Changing an antibody Fv against a ribosome-associated protein

The target is an HPF/RaiA family ribosome-associated protein from an Acidobacteriota bacterium, possibly a single domain of it. Nothing here was tested at the bench: structures and effects on binding are all computed.

Target sequence: MAKVTFTVNELHASDPGLAQELETEISSAAERSDPRRSLDCRILVDHDLEGRPARVRVQFERPGWVKSFGVSLNQPLSDVRQAAEGVLGSR

Starting design: VH: EVQLVESGGGLVQPGGSLRLSCAASGFTFSIYQMNWVRQAPGKGLEWVANIYSSRSSTYYVDSVRGRFTISRDNAKNSLYLQMNSLRAEDTAVYYCARLSRKYDGTVQLFLDYWGQGTLVTVSS VL: DIQMTQSPSTLSASVGDRVTITCRASQSVGSWLAWYQQKPRKAPKLLIYKASTLQSGVPSRFSGSGSGTEFTLTISSLQPDDFATYYCQQLLDPPYTFGGGTKVEIK

Backbone model:
């Protein structure tokens, strides 16, 4: 089964509801895209020059393979699922 | 101790409206996804709706889409279900249920706490 | 939508029997499946999540197995407290559908 391990999720300290909601959408996308392989995921928060959260980067890792995509803080979570599916479906 | 207490059930005519409430206590309501699940008399469980904690994202079973609205007030620790255009097949006990946040670096979804339920009867 | 089909709908058994309940998904749900127990006039209670992980406080005679489209709940030696109705639920995609239920009755 696809197992996504979130090795880093920087949102848990500042927005724990969103942190779980992103993990949920990403884990569902992984099951739909590549159910046979486990992967690690980092959810990283980029800050603007004033130190405010500006965007989120989602980074997937497996041996020999790293892919990532960006998420706007105002982006609908359905768009996040679609972006994750697109990244995980490409080679 | 986690508690979920539903209220607002009752008898209503077809085409009528009813608003259910669920009062939450014993946990940080604002970070949990919340669900409504219903059970018609003598029948099985039917998932009705889910609401995310932070973005007003909502999901519904097709039979209620456009008629029911799930909402929440995090300041009041309350979950709501507005039910419009009620039909006889909406007759059920309605449960408020909390989606788990059990976490070990992977997502662990299940409905870990349930209220006692509130009965909605739609009958002429 | 993902449909969940549960069998049997009713099962008669005696204390000490091994009981097996089956849940099938219309498409793969991976391991995103939970099992619940419900007694009359009470809310459901979680038994198993992630297809096979026992919730804290659930007796070890309960076990879950399966992945993808086929799942089983097994009670290795039925006890008087286990006469109840059991439901599976998929949690991969909304709507988070339940199976139709299996009522376990005294033979």
């Amino acid at each position: 089964m696809a197992k996504v391990t979130f090795t880093v999720n920087e949102l848990h300290a500042s927005d724990p509801g969103l942190a779980q909601e992103l993990e949920t959408e990403i884990s569902s996308a992984a099951e739909r895209s590549d159910p046979r392989r486990s992967l690690d995921c980092r959810i990283l928060v980029d800050h603007d020059l004033e130190g405010r959260p500006a965007r989120v980067r989602v980074q997937f890792e497996r041996p020999g393979w790293v892919k990532s995509f960006g998420v706007s803080l105002n982006q609908p979570l359905s768009d996040v699922r679609q972006a994750a599916e697109g990244v995980l479906g490409s080679r | 101790e986690v508690q979920l207490v539903e209220s607002g059930g009752g008898l209503v005519q077809p085409g009528g409206s009813l608003r259910l409430s669920c009062a939450a206590s014993g946990f940080t309501f604002s970070i949990y996804q919340m669900n409504w699940v219903r059970q018609a008399p003598g029948k099985g469980l039917e998932w009705v709706a889910n609401i995310y904690s932070s973005r007003s994202s909502t999901y519904y079973v097709d039979s209620v889409r456009g008629r029911f609205t799930i909402s929440r007030d995090n300041a009041k620790n309350s979950l709501y279900l507005q039910m419009n255009s009620l039909r006889a097949e909406d007759t059920a006990v309605y449960y408020c249920a909390r989606l788990s946040r059990k976490y070990d670096g992977t997502v662990q979804l299940f409905l870990d706490y349930w209220g006692q339920g509130t009965l909605v009867t739609v009958s002429s | 939508d993902i449909q969940m089909t549960q069998s049997p709908s009713t099962l008669s058994a005696s204390v000490g029997d091994r009981v097996t309940i089956t849940c099938r998904a219309s498409q793969s749900v991976g391991s995103w499946l939970a099992w619940y127990q419900q007694k009359p006039r009470k809310a459901p209670k979680l038994l198993i999540y992630k297809a096979s992980t026992l919730q804290s406080g659930v007796p070890s005679r309960f076990s879950g197995s399966g992945s993808g489209t086929e799942f089983t709940l097994t009670i290795s030696s039925l006890q008087p407290d286990d006469f109840a109705t059991y439901y599976c639920q998929q949690l991969l995609d909304p709507p988070y559908t339940f199976g139709g239920g299996t009522k376990v009755e005294i033979k």

The prefixes H: and L: mark the antibody's heavy and light chains, each numbered sequentially, and unprefixed residues belong to the target. The starting design lies along the target's helical stretch from Pro16 to Arg32. CDR-H2 hydrogen-bonds to Glu21 and Glu25, while CDR-H3 covers Gln20, Glu23 and Thr24 and reaches the strand running from Lys3 to Phe6. The light chain meets Met1, Ser27, Ser28 and Glu31, and L:Asp93 forms salt bridges with Arg32 and Arg81. Each round alters the incumbent, the best design so far, and is compared with it.

Round 1. H:T106E replaces a CDR-H3 threonine that rests against Lys3. The variant is predicted to bind more weakly and is set aside. Glutamate might seem a natural partner for lysine, but the model cannot place the complex reliably, so there is no evidence of such a pairing.

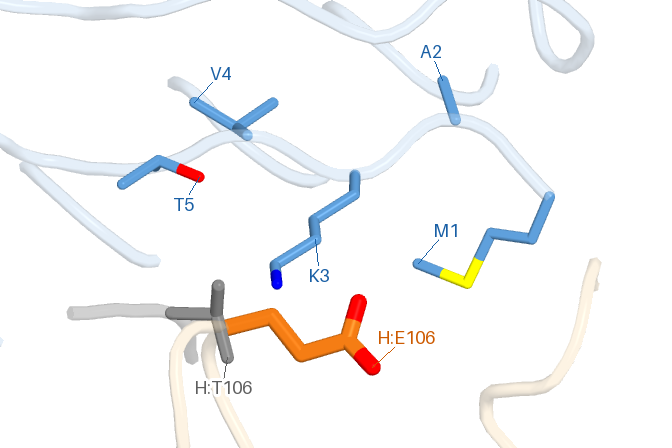
H:T106E near Lys3, Val4 and Thr5, with the old side chain in gray, the new one in orange and target residues in blue. Dashes in these pictures mark polar contacts in a single prediction; the text follows the consensus of the predictions, so the two can differ.

Round 2. L:G30R changes a CDR-L1 glycine whose backbone hydrogen-bonds to Glu31. The calculation strongly disfavors it and yields no dependable structure. Despite the nearby acid, the loop may need glycine's small size or backbone freedom more than a positive charge.

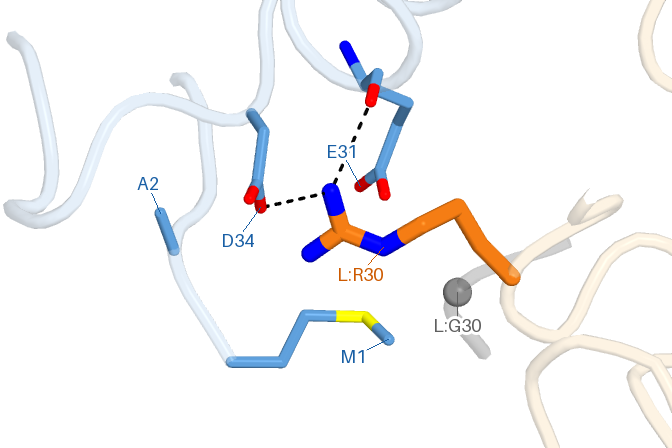
L:G30R near Met1, Glu31 and Asp34.

Round 3. H:F110M alters a CDR-H3 residue with no lasting contact with the target. The variant is predicted to bind more tightly and becomes the incumbent. Methionine makes no steady contact either, but its surroundings shift. H:Arg101 gains a salt bridge to Glu23 and a hydrogen bond to Thr24, and H:Ser57 bonds to the Leu77 backbone. Hydrogen bonds are lost from H:Tyr59 to Glu25, from the H:Ser100 backbone to Gln20, and from H:Arg101 to the Pro16 backbone. The flexible methionine probably acts indirectly, letting the loops settle differently.

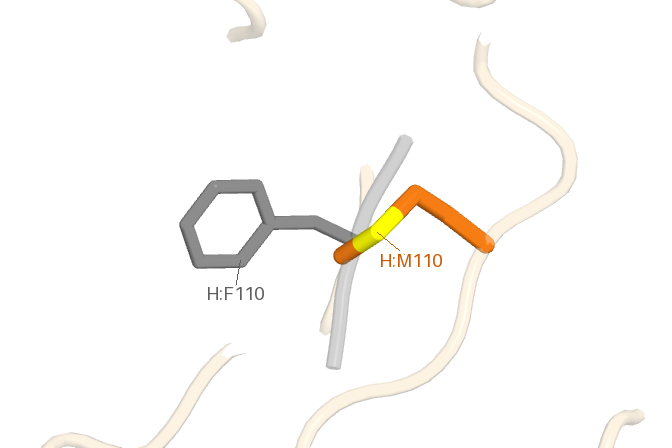
H:F110M, with no target residue close enough to be drawn.

Round 4. H:R55N/L:W32Y changes both chains. In CDR-H2, H:Arg55 lies against Leu18, Leu73 and Leu77 and bonds to the Leu73 backbone; in CDR-L1, L:Trp32 covers Ser27, Ser28 and Glu31. Predicted binding is much weaker, and no trustworthy arrangement emerges. Both replacements are smaller and could give up packing, but their effects cannot be separated.

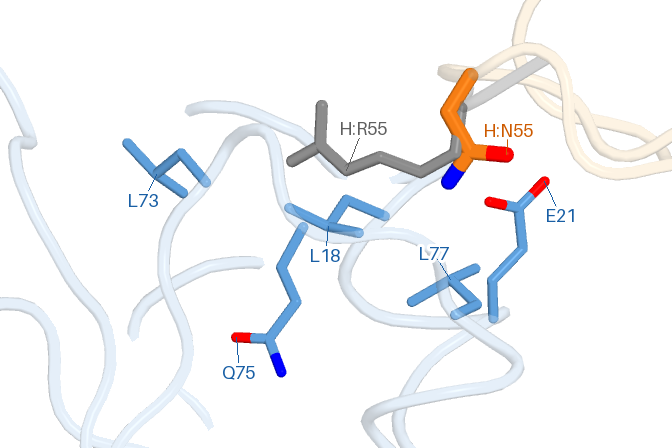
H:R55N near Leu18, Leu73 and Leu77.

Round 5. H:S54D replaces a CDR-H2 serine that touches Leu18 and hydrogen-bonds to Glu21 through both backbone and side chain. The change is predicted to be very harmful. The docking becomes uncertain, plausibly because a hydrogen-bond donor has given way to a carboxylate that repels Glu21.

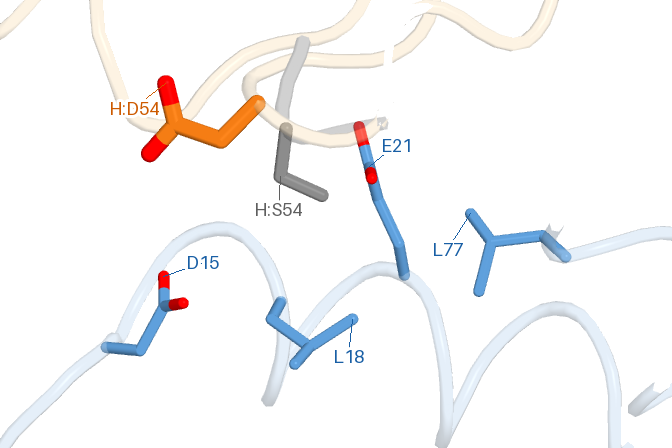
H:S54D near Asp15, Leu18 and Glu21.

Round 6. H:G105N/L:K50R alters a CDR-H3 glycine that grazes Lys3 and Val4, and a CDR-L2 lysine lying against Met1. The pair is strongly disfavored by the calculation, which settles on no clear binding mode. Added bulk may crowd the target's N-terminal end, though either change could be responsible.

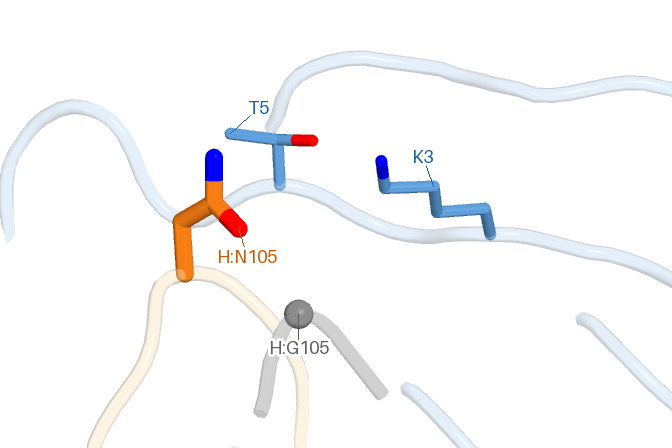
H:G105N beside Lys3 and Thr5.

Round 7. H:Y52T/H:L109W shrinks one side chain and enlarges another. H:Tyr52 in CDR-H2 contacts Glu21, Glu25 and Leu77 and hydrogen-bonds to Glu25, while H:Leu109 in CDR-H3 sits against Thr24. The variant is predicted to bind far more weakly and cannot be positioned with confidence. Threonine may be too short or tryptophan too large; this round cannot say which.

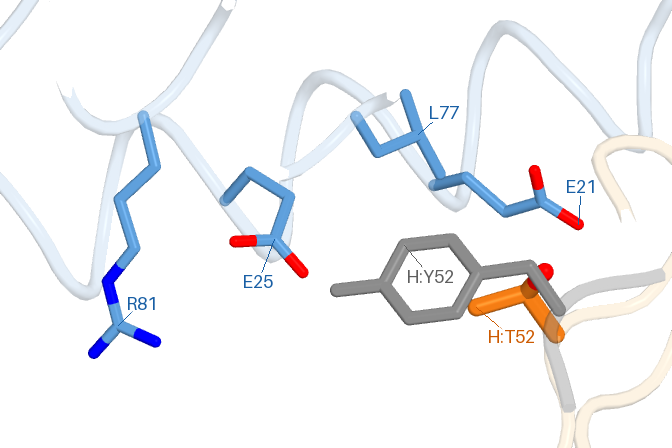
H:Y52T near Glu21, Glu25 and Leu77.

Round 8. H:Y103W replaces a CDR-H3 tyrosine that bonds to the Val4 backbone and leans on Phe6. This is predicted to be harmful. Tryptophan lies against both Val4 and Phe6 but loses the hydrogen bond, suggesting that a larger ring does not make up for the missing hydroxyl.

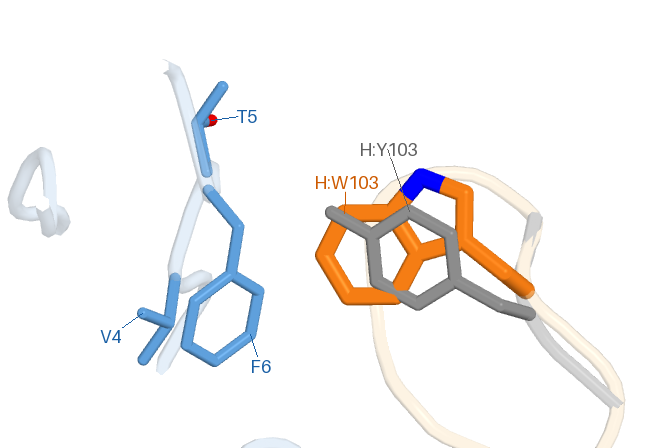
H:Y103W beside Val4, Thr5 and Phe6.

Round 9. H:Y52D returns to the tyrosine that spans Glu21, Glu25 and Leu77, this time changing it alone. The calculation disfavors it heavily, and the resulting placement is unreliable. Aspartate presumably lacks the ring's reach and packing surface, and it also brings negative charge close to the glutamates.

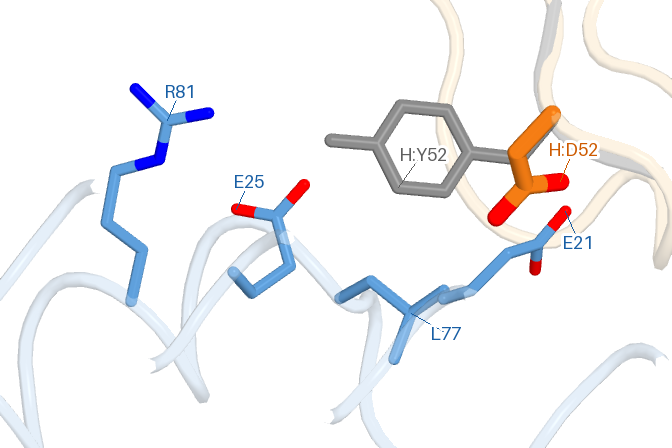
H:Y52D near Glu21, Glu25 and Leu77, with the variant laid onto the earlier design's pose.

Round 10. L:G30N/L:S31N changes neighbors in CDR-L1, where the glycine now only brushes Glu31 and the serine touches Met1. Much weaker binding is predicted, with no well-defined complex. This agrees with a need for glycine at L:30, although the serine change may contribute.

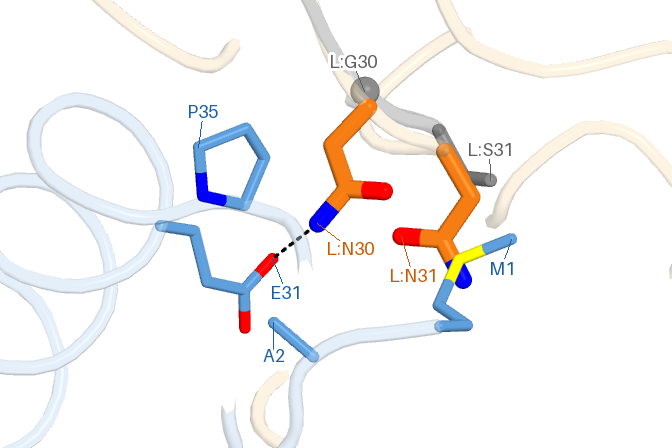
L:G30N/L:S31N near Met1, Ala2, Glu31 and Pro35.

Round 11. H:R55K keeps the positive charge of the arginine that lies on Leu18, Leu73 and Leu77. The change is predicted to be harmless but no improvement, so the incumbent stays. Lysine holds no steady contact with the target, which suggests that the arginine's contacts are dispensable. It does not settle round 4, since asparagine also removes the charge.

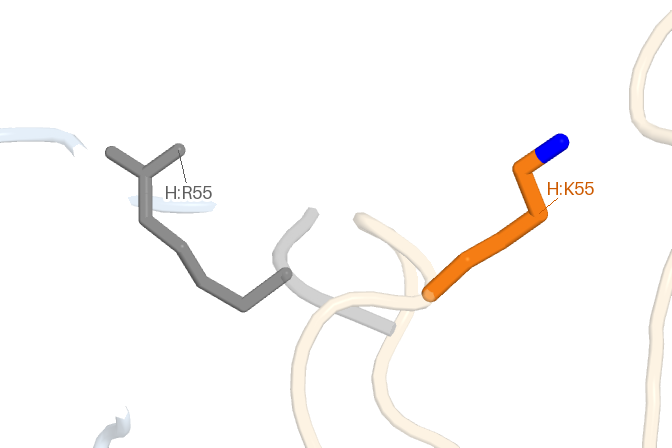
H:R55K, with the old binder laid onto the new pose and no target residue close enough to be drawn.

Round 12. L:L92Y replaces a CDR-L3 leucine that nestles against Ser28, Glu31 and Arg32, its backbone bonded to Ser28. The variant is predicted to bind much more weakly. No credible structure results; the longer, rigid tyrosine may not fit where leucine meets the helix.

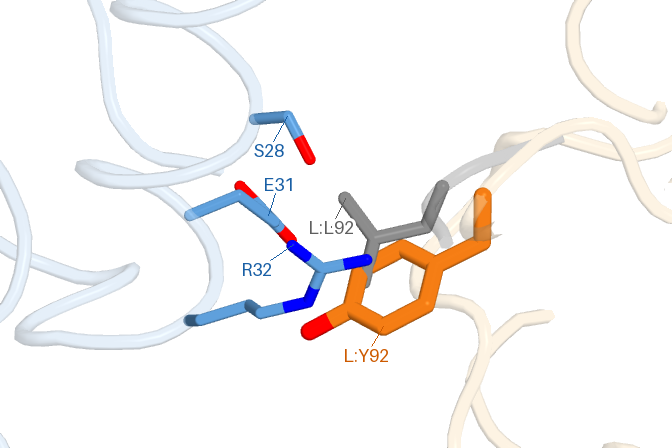
L:L92Y beside Ser28, Glu31 and Arg32.

Round 13. L:G30L puts a hydrophobic side chain on the glycine at the edge of Glu31. It is predicted to be very harmful, and the binding mode is again unresolved. Charged, polar and nonpolar replacements have now all fared badly, the polar one as part of a pair. This points to space or backbone shape as the likely constraint.

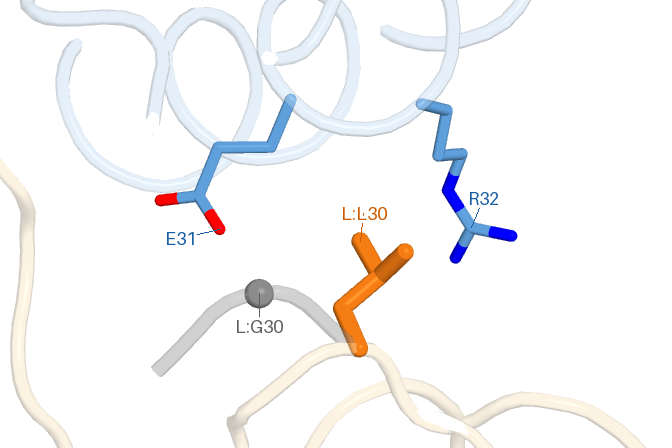
L:G30L near Glu31 and Arg32.

Round 14. H:Y52I exchanges the tyrosine that bonds to Glu25 and touches Leu77 for an aliphatic residue. The calculation strongly disfavors it and finds no convincing placement. Because isoleucine is uncharged, repulsion cannot be the whole explanation at this position. Threonine, aspartate and isoleucine all lack the ring and its far-reaching hydroxyl, which are probably what the site needs.

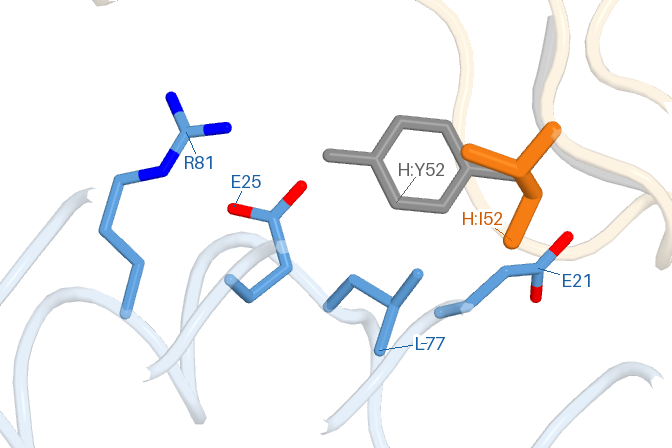
H:Y52I near Glu21, Glu25 and Leu77.

Round 15. H:Y103I changes the tyrosine that meets the strand at Val4 and Phe6. Predicted binding weakens. Isoleucine loses the strand contacts and merely skims Glu23. Together with round 8, this suggests that the position benefits from both an aromatic ring and a hydroxyl able to reach the target's backbone.

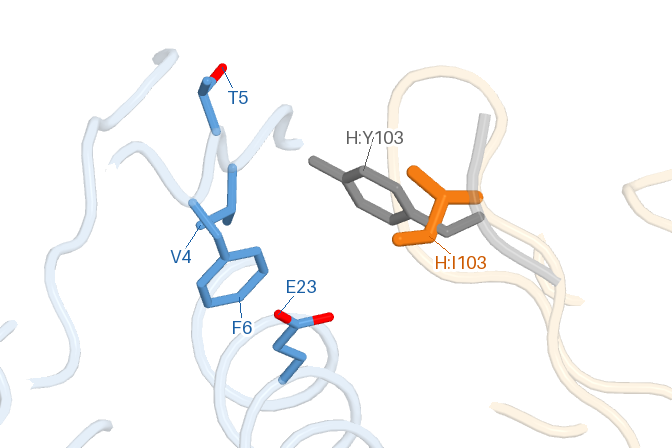
H:Y103I near Val4, Phe6 and Glu23.

Round 16. H:R101Y replaces the CDR-H3 arginine that lies along Gln20 and Glu23, forming a salt bridge to Glu23 and a hydrogen bond to Thr24. The change is predicted to be helpful and joins H:F110M in the incumbent. Tyrosine keeps the packing on Gln20 and Glu23 and hydrogen-bonds to Glu23. Nearby, H:Tyr103 gains a bond to the Phe6 backbone and H:Val107 comes to rest against Glu23. The ring may seat the whole loop better, outweighing the lost salt bridge and Thr24 bond.

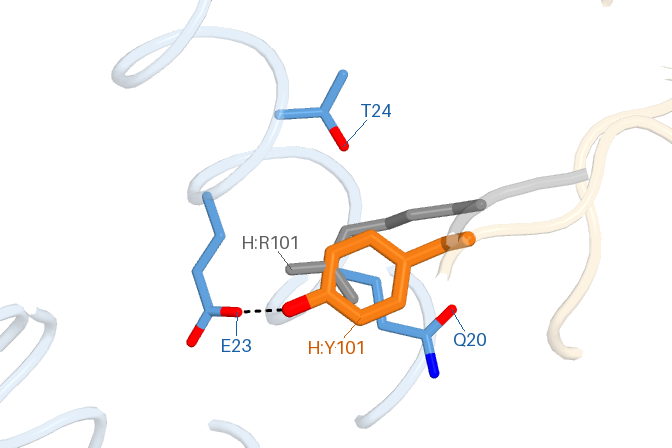
H:R101Y beside Gln20, Glu23 and Thr24.

Round 17. L:S28G/L:P94L alters a CDR-L1 serine with no persistent target contact and a CDR-L3 proline that just reaches Arg81. The pair is favored by the calculation, and both changes are carried forward. The glycine stays off the target and the leucine touches Arg81 only lightly, so contacts do not explain the gain. Greater loop freedom is one possibility, but neither change can be credited alone.

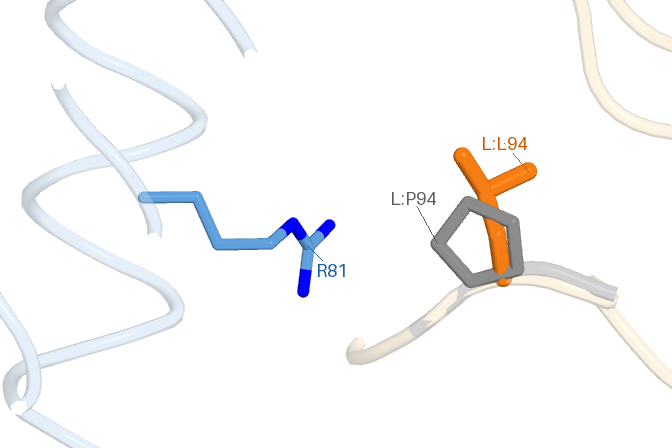
L:P94L beside Arg81.

Round 18. H:V107Y enlarges a CDR-H3 valine set against Glu23, Thr24 and Ser27. Binding is predicted to be far weaker, and the incumbent is retained. The model no longer docks the antibody with any certainty, perhaps because a ring cannot fit the space that valine fills against the helix.

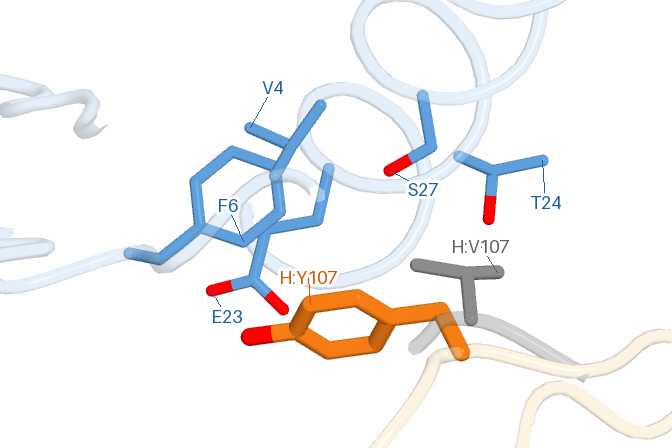
H:V107Y near Glu23, Thr24 and Ser27, with the variant laid onto the earlier design's pose.

The best design overall comes from round 17 and carries H:R101Y/H:F110M/L:S28G/L:P94L. It is predicted to bind far more tightly than the starting design, and its interface is modelled with confidence.

Final design: VH: EVQLVESGGGLVQPGGSLRLSCAASGFTFSIYQMNWVRQAPGKGLEWVANIYSSRSSTYYVDSVRGRFTISRDNAKNSLYLQMNSLRAEDTAVYYCARLSYKYDGTVQLMLDYWGQGTLVTVSS VL: DIQMTQSPSTLSASVGDRVTITCRASQGVGSWLAWYQQKPRKAPKLLIYKASTLQSGVPSRFSGSGSGTEFTLTISSLQPDDFATYYCQQLLDLPYTFGGGTKVEIK

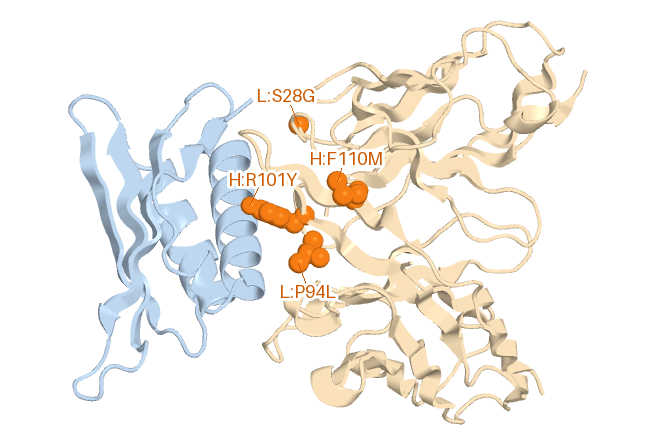
The final complex, with the target in pale blue, the binder in pale orange and the side chains that differ from the start as orange spheres.

Against this target, the predictions favor neutral hydrogen-bond donors facing the acidic part of the helix. Tyrosine suits H:52, where it bonds to Glu25 and lies on Glu21 and Leu77, and H:101, where it bonds to Glu23. H:Ser53 and H:Gln33 complete the setting for Glu21. Tyrosine is also preferred at H:103, pairing a ring against Phe6 with hydrogen bonds to the strand's backbone.

Along the rest of the helix, the favored design keeps aliphatic side chains at H:Val107, H:Leu109 and L:Leu92, with L:Trp32 over Ser27 and Ser28 and L:Ser31 against Met1. Negative charge sits at L:Asp93, opposite Arg32 and Arg81, although that position was never varied. Residues with little or no target contact also deserve attention, as methionine at H:110 and the pairing of L:Gly28 with L:Leu94 show.

The predictions argue against acids at H:52, H:54 and H:106, against replacing the tyrosines at H:52 and H:103, against adding a side chain at L:Gly30, and against putting a bulky ring at H:107 or L:92.